# Design review: a minibinder for a Staphylococcus phage head closure protein

Target sequence: MAYHFNNRIKIVKRISSGPMPNSYKEKLIAEPWADIKTIRGNEYLGSGLTTSEVPVRFIIRYREGITPKQRIKWRNLDFNIESVQNDNGLNRTLTIYGKAYE

Starting binder sequence: NEEEEEEEEGGEEEERLREEVRLLILEIFIMLNQLIKVTYKLAKKGSKRDQRRYRLALKARKRLQSVKKSNLSSKEKLRELRAIKRFVKRLQ

All structures and effects on binding described here were computed, and none has been tested by experiment.

## Phe29 to Arg

The starting binder served as the initial working design. Its Phe29, on helix 1, rested against the target's Tyr44, Leu45 and Val54. Modeling suggested that, upon the swap to Arg, the binder lost affinity, and the mutant was set aside. Arg only grazed target Asn42, Glu43 and Val54. A flexible, charged side chain was probably a poor substitute for a ring on this nonpolar patch.

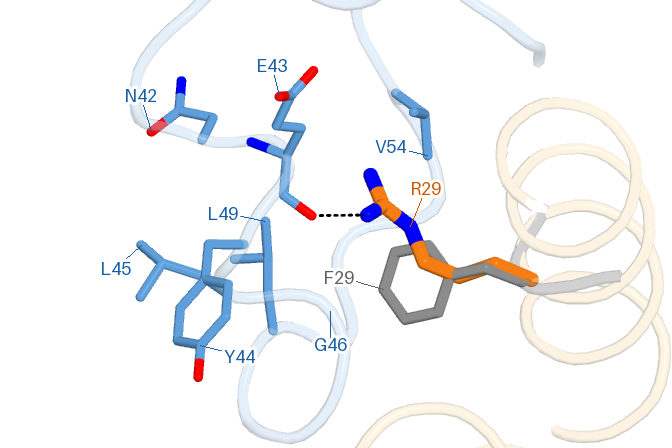
Binder Phe29 (gray) to Arg (orange), with target residues in blue, including Tyr44, Leu45 and Val54. These views use one predicted model apiece and draw its polar contacts as dashes; a bond that most other predictions lack is treated as absent in the text.

## Glu27 to Phe

Binder Glu27, on helix 1, lay against target Trp74, Arg75 and Leu77 and formed a salt bridge with that arginine. With Phe in its place, predicted affinity fell sharply, and the swap was dropped. The ring touched the same residues but could not pair with the arginine, suggesting that charge mattered more here than added hydrophobic surface.

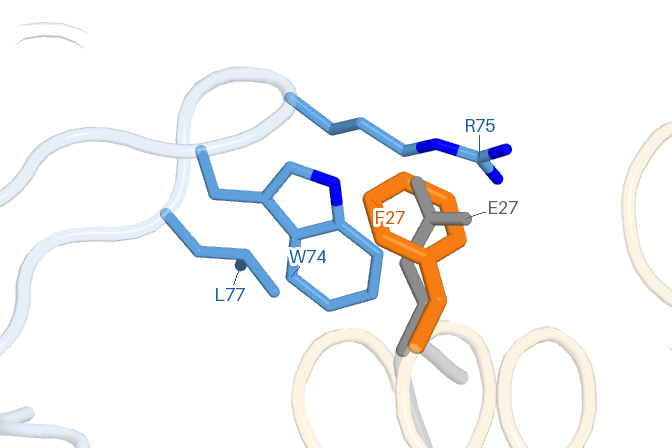
Binder Glu27 to Phe, with target Trp74, Arg75 and Leu77.

## Ile30 to Asn

On helix 1, binder Ile30 nestled among the target's Leu77, Phe79 and Ala100. For the mutant carrying Asn, modeled association was strongly disfavored relative to the working design, which stayed in place. No reliable bound arrangement emerged, so new contacts could not be read. Burying an amide among hydrocarbon side chains would likely cost hydration with little in return.

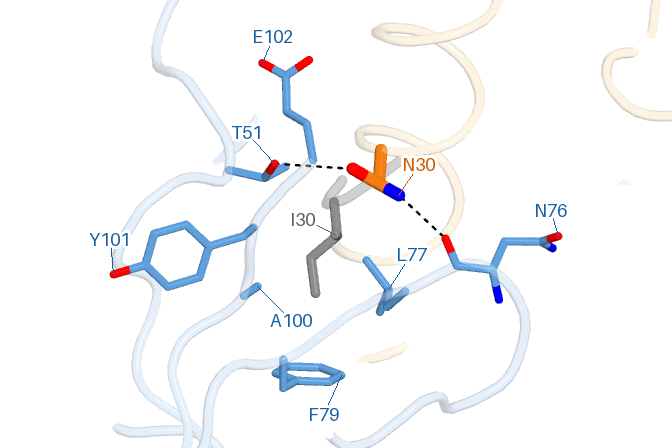
Binder Ile30 to Asn, with target residues including Leu77, Phe79 and Ala100.

## Leu23 to Ala

Binder Leu23, also on helix 1, contacted target Ile36 and Trp74. Modeling suggested that shortening it to Ala cost affinity, and the swap was not kept. Ala merely brushed target Asn7, Trp74 and Arg75, and binder Arg22 lost its hydrogen bond to the backbone of target Ile36. A methyl group seemed too small to fill the site.

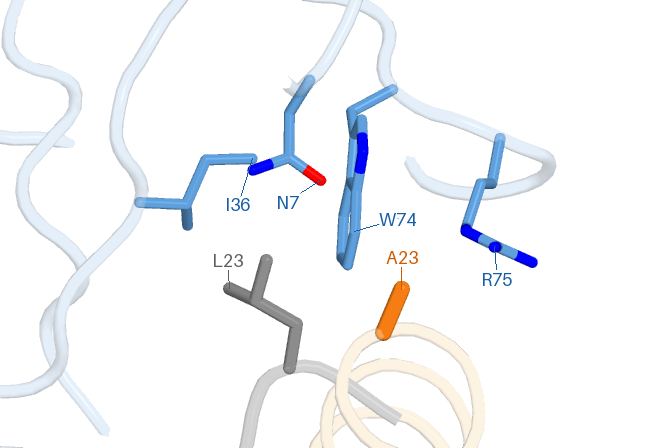
Binder Leu23 to Ala, with target Asn7, Ile36, Trp74 and Arg75.

## Lys68 to His

Binder Lys68, on helix 2, made only glancing contact with target Leu45. When it became His, predicted affinity rose, and this mutant became the working design. His settled against target Asn42 and Leu45. On helix 1, binder Ile25 also gained contact with target Leu45, and binder Leu26 formed a backbone hydrogen bond with target Tyr44. The compact ring may have helped seat this target loop against both helices.

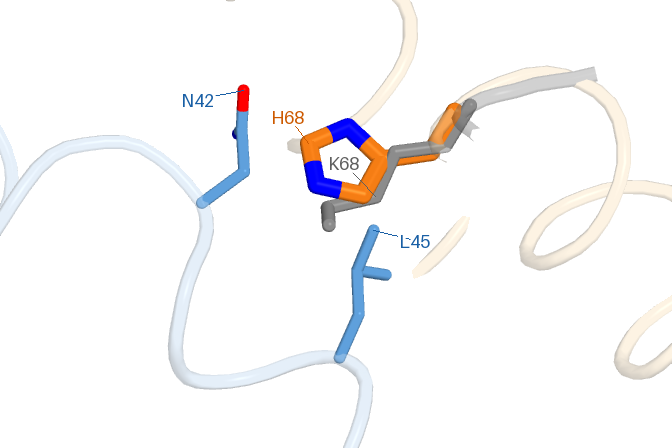
Binder Lys68 to His, with target Asn42 and Leu45.

## Leu23 to Gln

Binder Leu23, lying against target Ile36 and Trp74, was swapped for Gln. Computed association was heavily disfavored relative to the working design, and Leu stayed. Gln instead contacted and hydrogen-bonded to target Asn7, while binder Arg22 gained a salt bridge with target Asp35. However, binder Leu26 lost target Val56, and binder Ile30 lost target Ala100. The new polar bonds apparently could not repay the nonpolar packing lost along the helix.

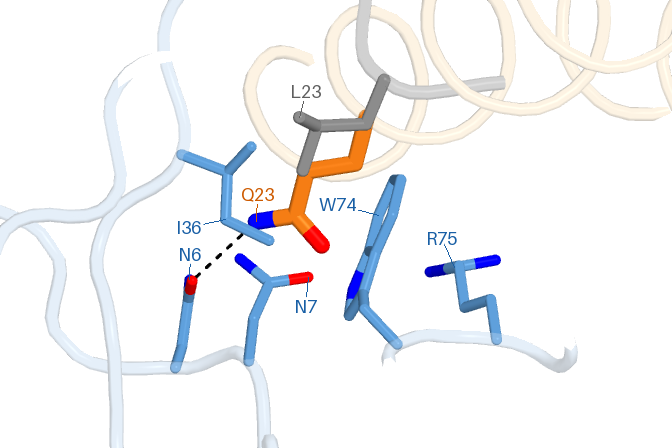
Binder Leu23 to Gln, with target residues including Asn7, Ile36 and Trp74.

## Gln34 to Leu

Binder Gln34, on helix 1, hydrogen-bonded to the backbone of target Tyr101. Modeling suggested that the binder roughly retained its affinity with Leu there, and the working design kept Gln. Leu leaned on target Tyr101 and Glu102, while binder Ile30 lost touch with target Ala100. The new packing may have offset the lost interactions.

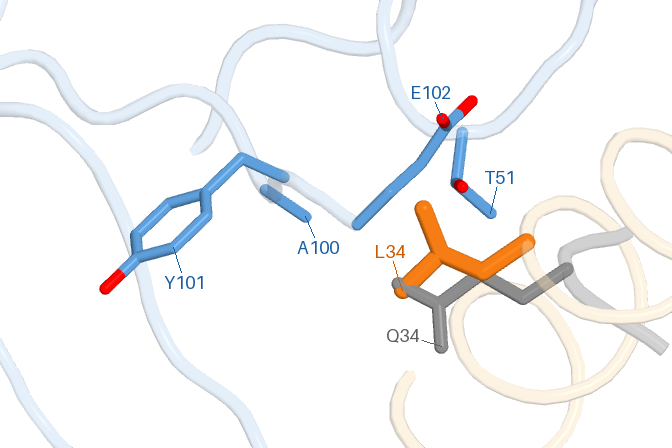
Binder Gln34 to Leu, with target Thr51, Ala100, Tyr101 and Glu102.

## Glu20 to Leu

Binder Glu20, on helix 1, formed a salt bridge with target Arg75. With the swap to Leu, expected affinity held about steady, and the mutant was not adopted. Leu made no lasting contact with the target. This salt bridge therefore seemed dispensable, perhaps because binder Glu27 already paired with the same arginine.

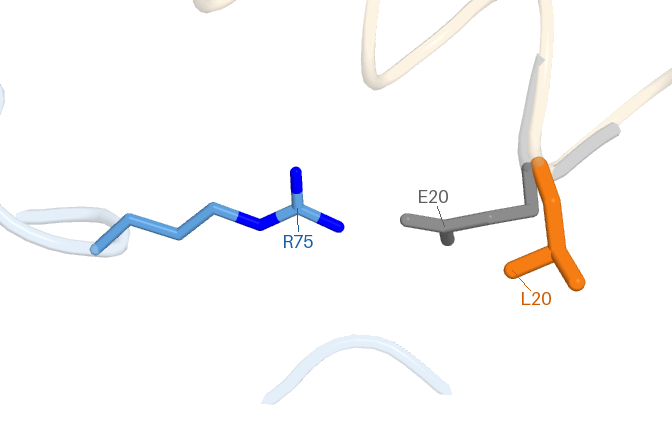
Binder Glu20 to Leu, with target Arg75.

## Gln65 to Lys

On helix 2, binder Gln65 hydrogen-bonded to the backbone of target Leu45. For the mutant carrying Lys, predicted association was favored over the working design, so Lys65 was carried forward alongside His68. Lys lay against target Leu45, while binder Arg22 gained contact with target Gly41 and was no longer close to the like-charged target Lys37. The long hydrocarbon stem of lysine may have suited the leucine better than the amide had.

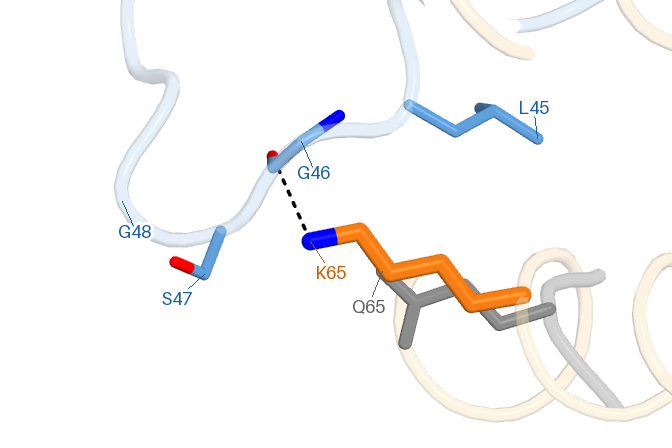
Binder Gln65 to Lys, with target Leu45, Gly46, Ser47 and Gly48.

## Asn33 to Tyr

Binder Asn33, on helix 1, hydrogen-bonded to the backbone of target Thr51 and touched target Ser52. Modeling suggested that the swap to Tyr lowered affinity, and it was discarded. The ring lay against target Thr50 and Tyr101 instead. Binder Arg22 lost its contacts with target Gly41 and Asn42, and binder Ile25 also parted from that asparagine. The added bulk may have shifted the helix while sacrificing a well-placed hydrogen bond.

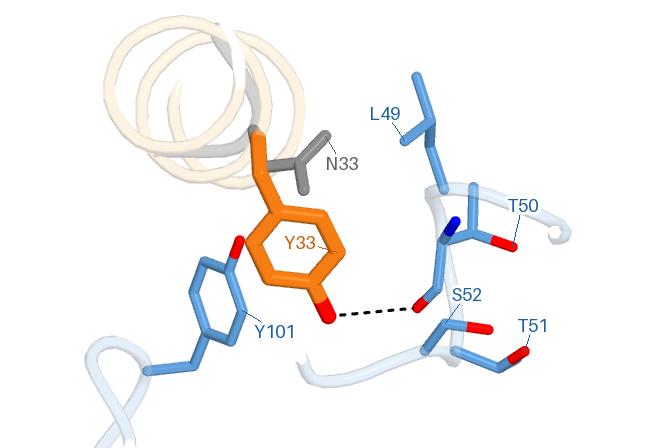
Binder Asn33 to Tyr, with target residues including Thr50, Thr51, Ser52 and Tyr101.

## Lys62 to Arg

Binder Lys62, on helix 2, had no persistent contact with the target. When it was exchanged for Arg, predicted affinity stayed about level, and Lys was retained. Arg did not engage the target either, although binder Arg22 again came near target Lys37. Preserving the charge at a position outside the interface probably changed little.

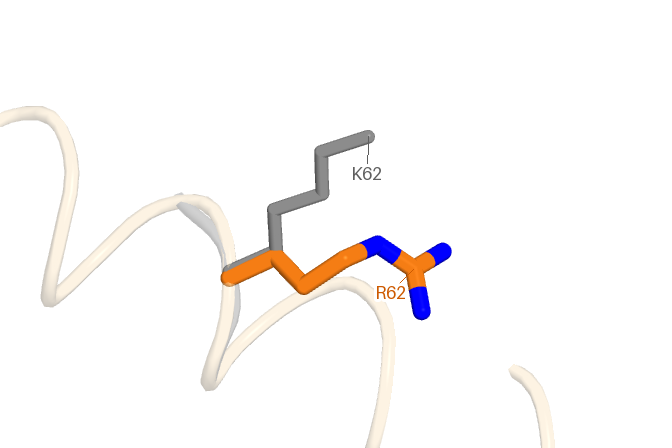
Binder Lys62 to Arg, with no target residue near enough to be drawn.

## Arg22 to Met

Binder Arg22, on helix 1, hydrogen-bonded to the backbone of target Ile36, rested on target Gly41 and shared a backbone hydrogen bond with target Asn42. With Met there, modeled association was disfavored relative to the working design, which was unchanged. Met only skimmed target Ile36, Gly41 and Tyr44. Binder Glu19 moved away from target Asp35 and hydrogen-bonded to target His4, but this apparently did not replace the arginine's polar anchoring.

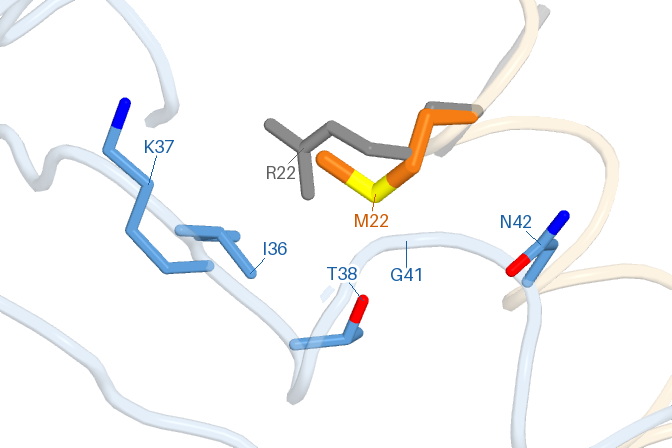
Binder Arg22 to Met, with target residues including Ile36, Gly41 and Asn42.

## Leu26 to Glu

Binder Leu26, on helix 1, sat among target Thr38, Tyr44, Val56 and Trp74, with a backbone hydrogen bond to the tyrosine. Modeling suggested that, upon the swap to Glu, the binder lost a great deal of affinity, and the mutant was rejected. The model could not place it on the target with confidence. Burying a carboxylate in this largely nonpolar pocket was the likely problem.

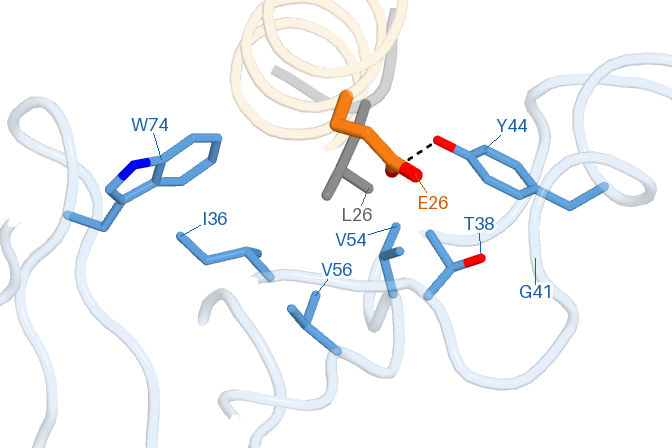
Binder Leu26 to Glu, with target residues including Thr38, Tyr44, Val56 and Trp74.

## Ile30 to Thr

Binder Ile30, in contact with target Leu77, Phe79 and Ala100, was replaced by Thr. Predicted affinity fell, and Ile stayed. Thr reached only target Leu77. Its branched shape and methyl group may have preserved some of the fit, which would explain a milder penalty than with Asn, but it was smaller and more polar than Ile.

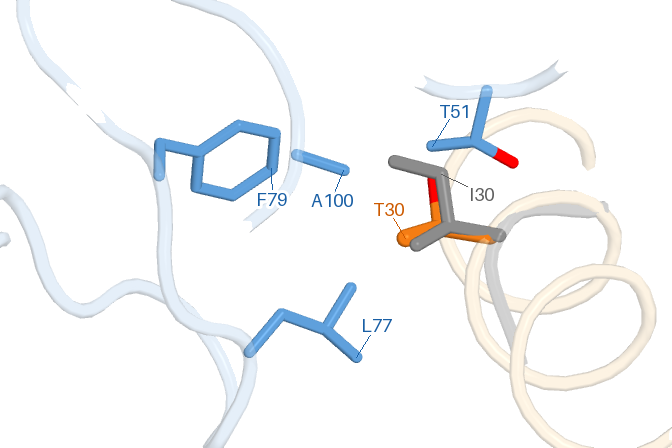
Binder Ile30 to Thr, with target Thr51, Leu77, Phe79 and Ala100.

## Phe29 to Ala

The ring of binder Phe29 covered target Tyr44, Leu45 and Val54. For the mutant carrying Ala, computed association was less favorable than for the working design, and the swap was left behind. Ala kept only target Tyr44, and binder Arg22 lost target Gly41 and Asn42. Together with the Arg mutant, this suggested that the position needed both bulk and nonpolar character.

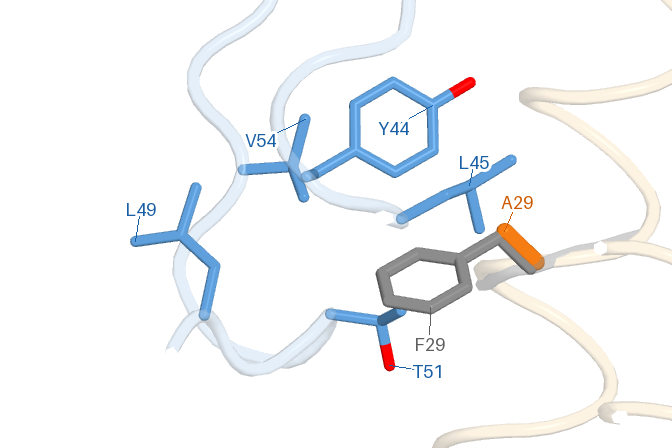
Binder Phe29 to Ala, with target residues including Tyr44, Leu45 and Val54.

## Glu20 to Asn

Binder Glu20, paired with target Arg75, was swapped for Asn. Modeling suggested that the binder lost affinity, and Glu was kept. Asn made no stable target contact. Binder Ile30 gained target Val54, but binder Arg22 lost target Gly41 and Asn42, and binder Ile25 lost the asparagine too. Since Leu had removed the salt bridge without a penalty, the weak helix-forming tendency of Asn was a more plausible cause.

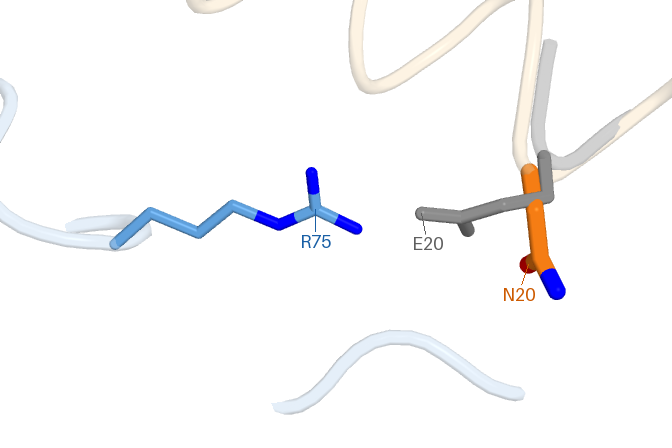
Binder Glu20 to Asn, with target Arg75.

## Glu20 to Gln

In this mutant, Gln replaced binder Glu20, the salt-bridge partner of target Arg75. Expected affinity held roughly steady, and the working design remained as it was. Gln formed no sustained contact with the target. Like Leu and Glu, it suits a helix better than Asn does, which supported the idea that helix stability mattered more here than charge.

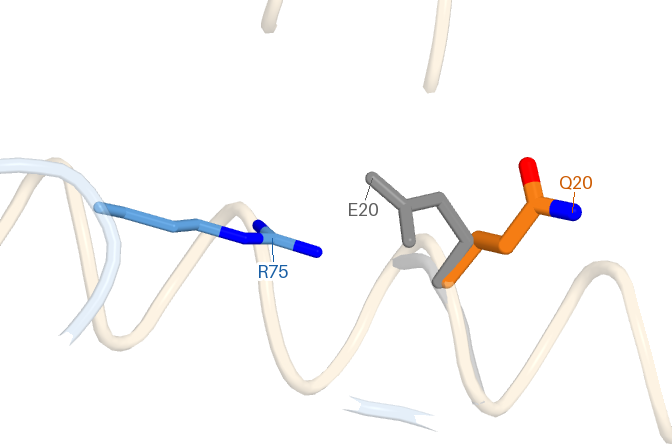
Binder Glu20 to Gln, with target Arg75.

## Leu23 to Trp

Binder Leu23, seated against target Ile36 and Trp74, was enlarged to Trp. Predicted association was disfavored relative to the working design, so the swap was not taken up. The indole contacted target Asn6, Asn7 and Trp74 and hydrogen-bonded to the backbone of target Ile36. Binder Glu19 left target Asp35 to touch and hydrogen-bond with target His4, and binder Ile30 reached target Val54. Yet binder Arg22 lost target Gly41 and Asn42, suggesting that the large ring had nudged the helix out of its preferred position.

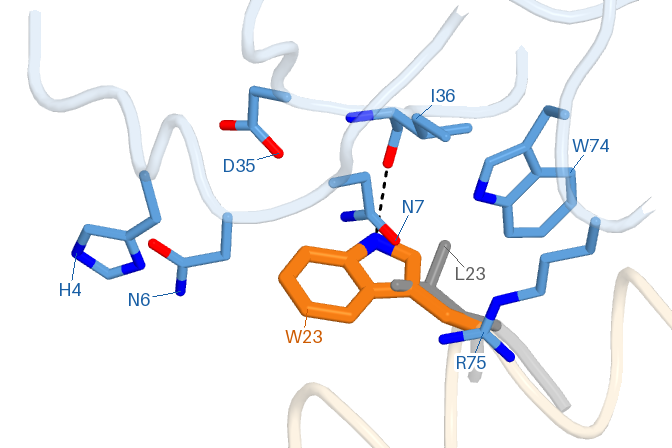
Binder Leu23 to Trp, with target residues including Asn6, Asn7, Ile36 and Trp74.

## Glu27 to Tyr

Binder Glu27 touched target Trp74 and Leu77 while pairing with target Arg75. Modeling suggested a large loss of affinity upon the swap to Tyr, and it was dropped. Tyr kept those neighbors and added contact and a hydrogen bond with target Asn76. However, both binder Glu20 and position 27 lost their salt bridges to target Arg75, which now lay near the like-charged binder Lys85. Binder Arg22 also lost target Gly41 and Asn42. As with Phe, a neutral ring seemed unable to replace the acid.

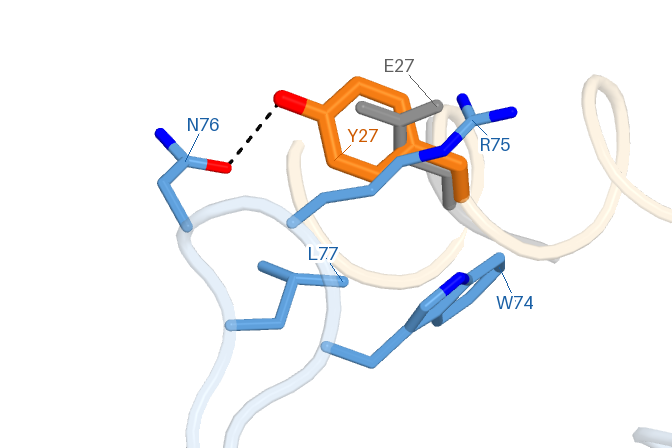
Binder Glu27 to Tyr, with target Trp74, Arg75, Asn76 and Leu77.

## The design with Gln65 to Lys and Lys68 to His

The best design overall carried these two helix 2 swaps. It was predicted to bind far better than the starting binder, and its interface was modeled with confidence.

Final binder sequence: NEEEEEEEEGGEEEERLREEVRLLILEIFIMLNQLIKVTYKLAKKGSKRDQRRYRLALKARKRLKSVHKSNLSSKEKLRELRAIKRFVKRLQ

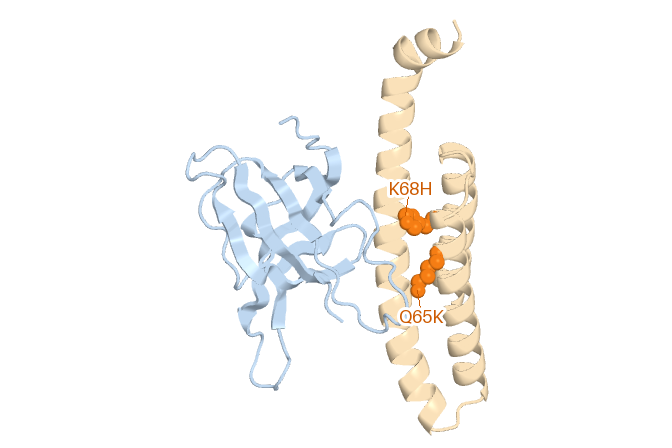
The whole final complex, with the target in pale blue, the binder in pale orange and the swapped side chains, Lys65 and His68, as orange spheres.

## What this target wanted from a binder

The predictions favored a nonpolar stripe along binder helix 1. This comprised a medium-sized Leu23 against target Ile36 and Trp74, Leu26 in the pocket lined by target Tyr44 and Val56, a bulky Phe29 over target Tyr44, Leu45 and Val54, and Ile30 against target Leu77, Phe79 and Ala100.

Around that stripe, they favored an acid at binder position 27 for target Arg75, Arg at position 22 for the backbone of target Ile36, and a small hydrogen-bonding residue at position 33 for the backbone of target Thr51. On helix 2, they favored Lys65 and His68, both resting on target Leu45. Binder positions 34 and 62 tolerated the swaps tried, and position 20 appeared to need only a helix-friendly residue.

The predictions argued against polar, charged or undersized side chains in the stripe, large rings at binder positions 23, 27 and 33, Met at position 22 and Asn at position 20. New hydrogen bonds did not improve predicted binding when they came at the expense of the core packing or the salt bridge from binder Glu27.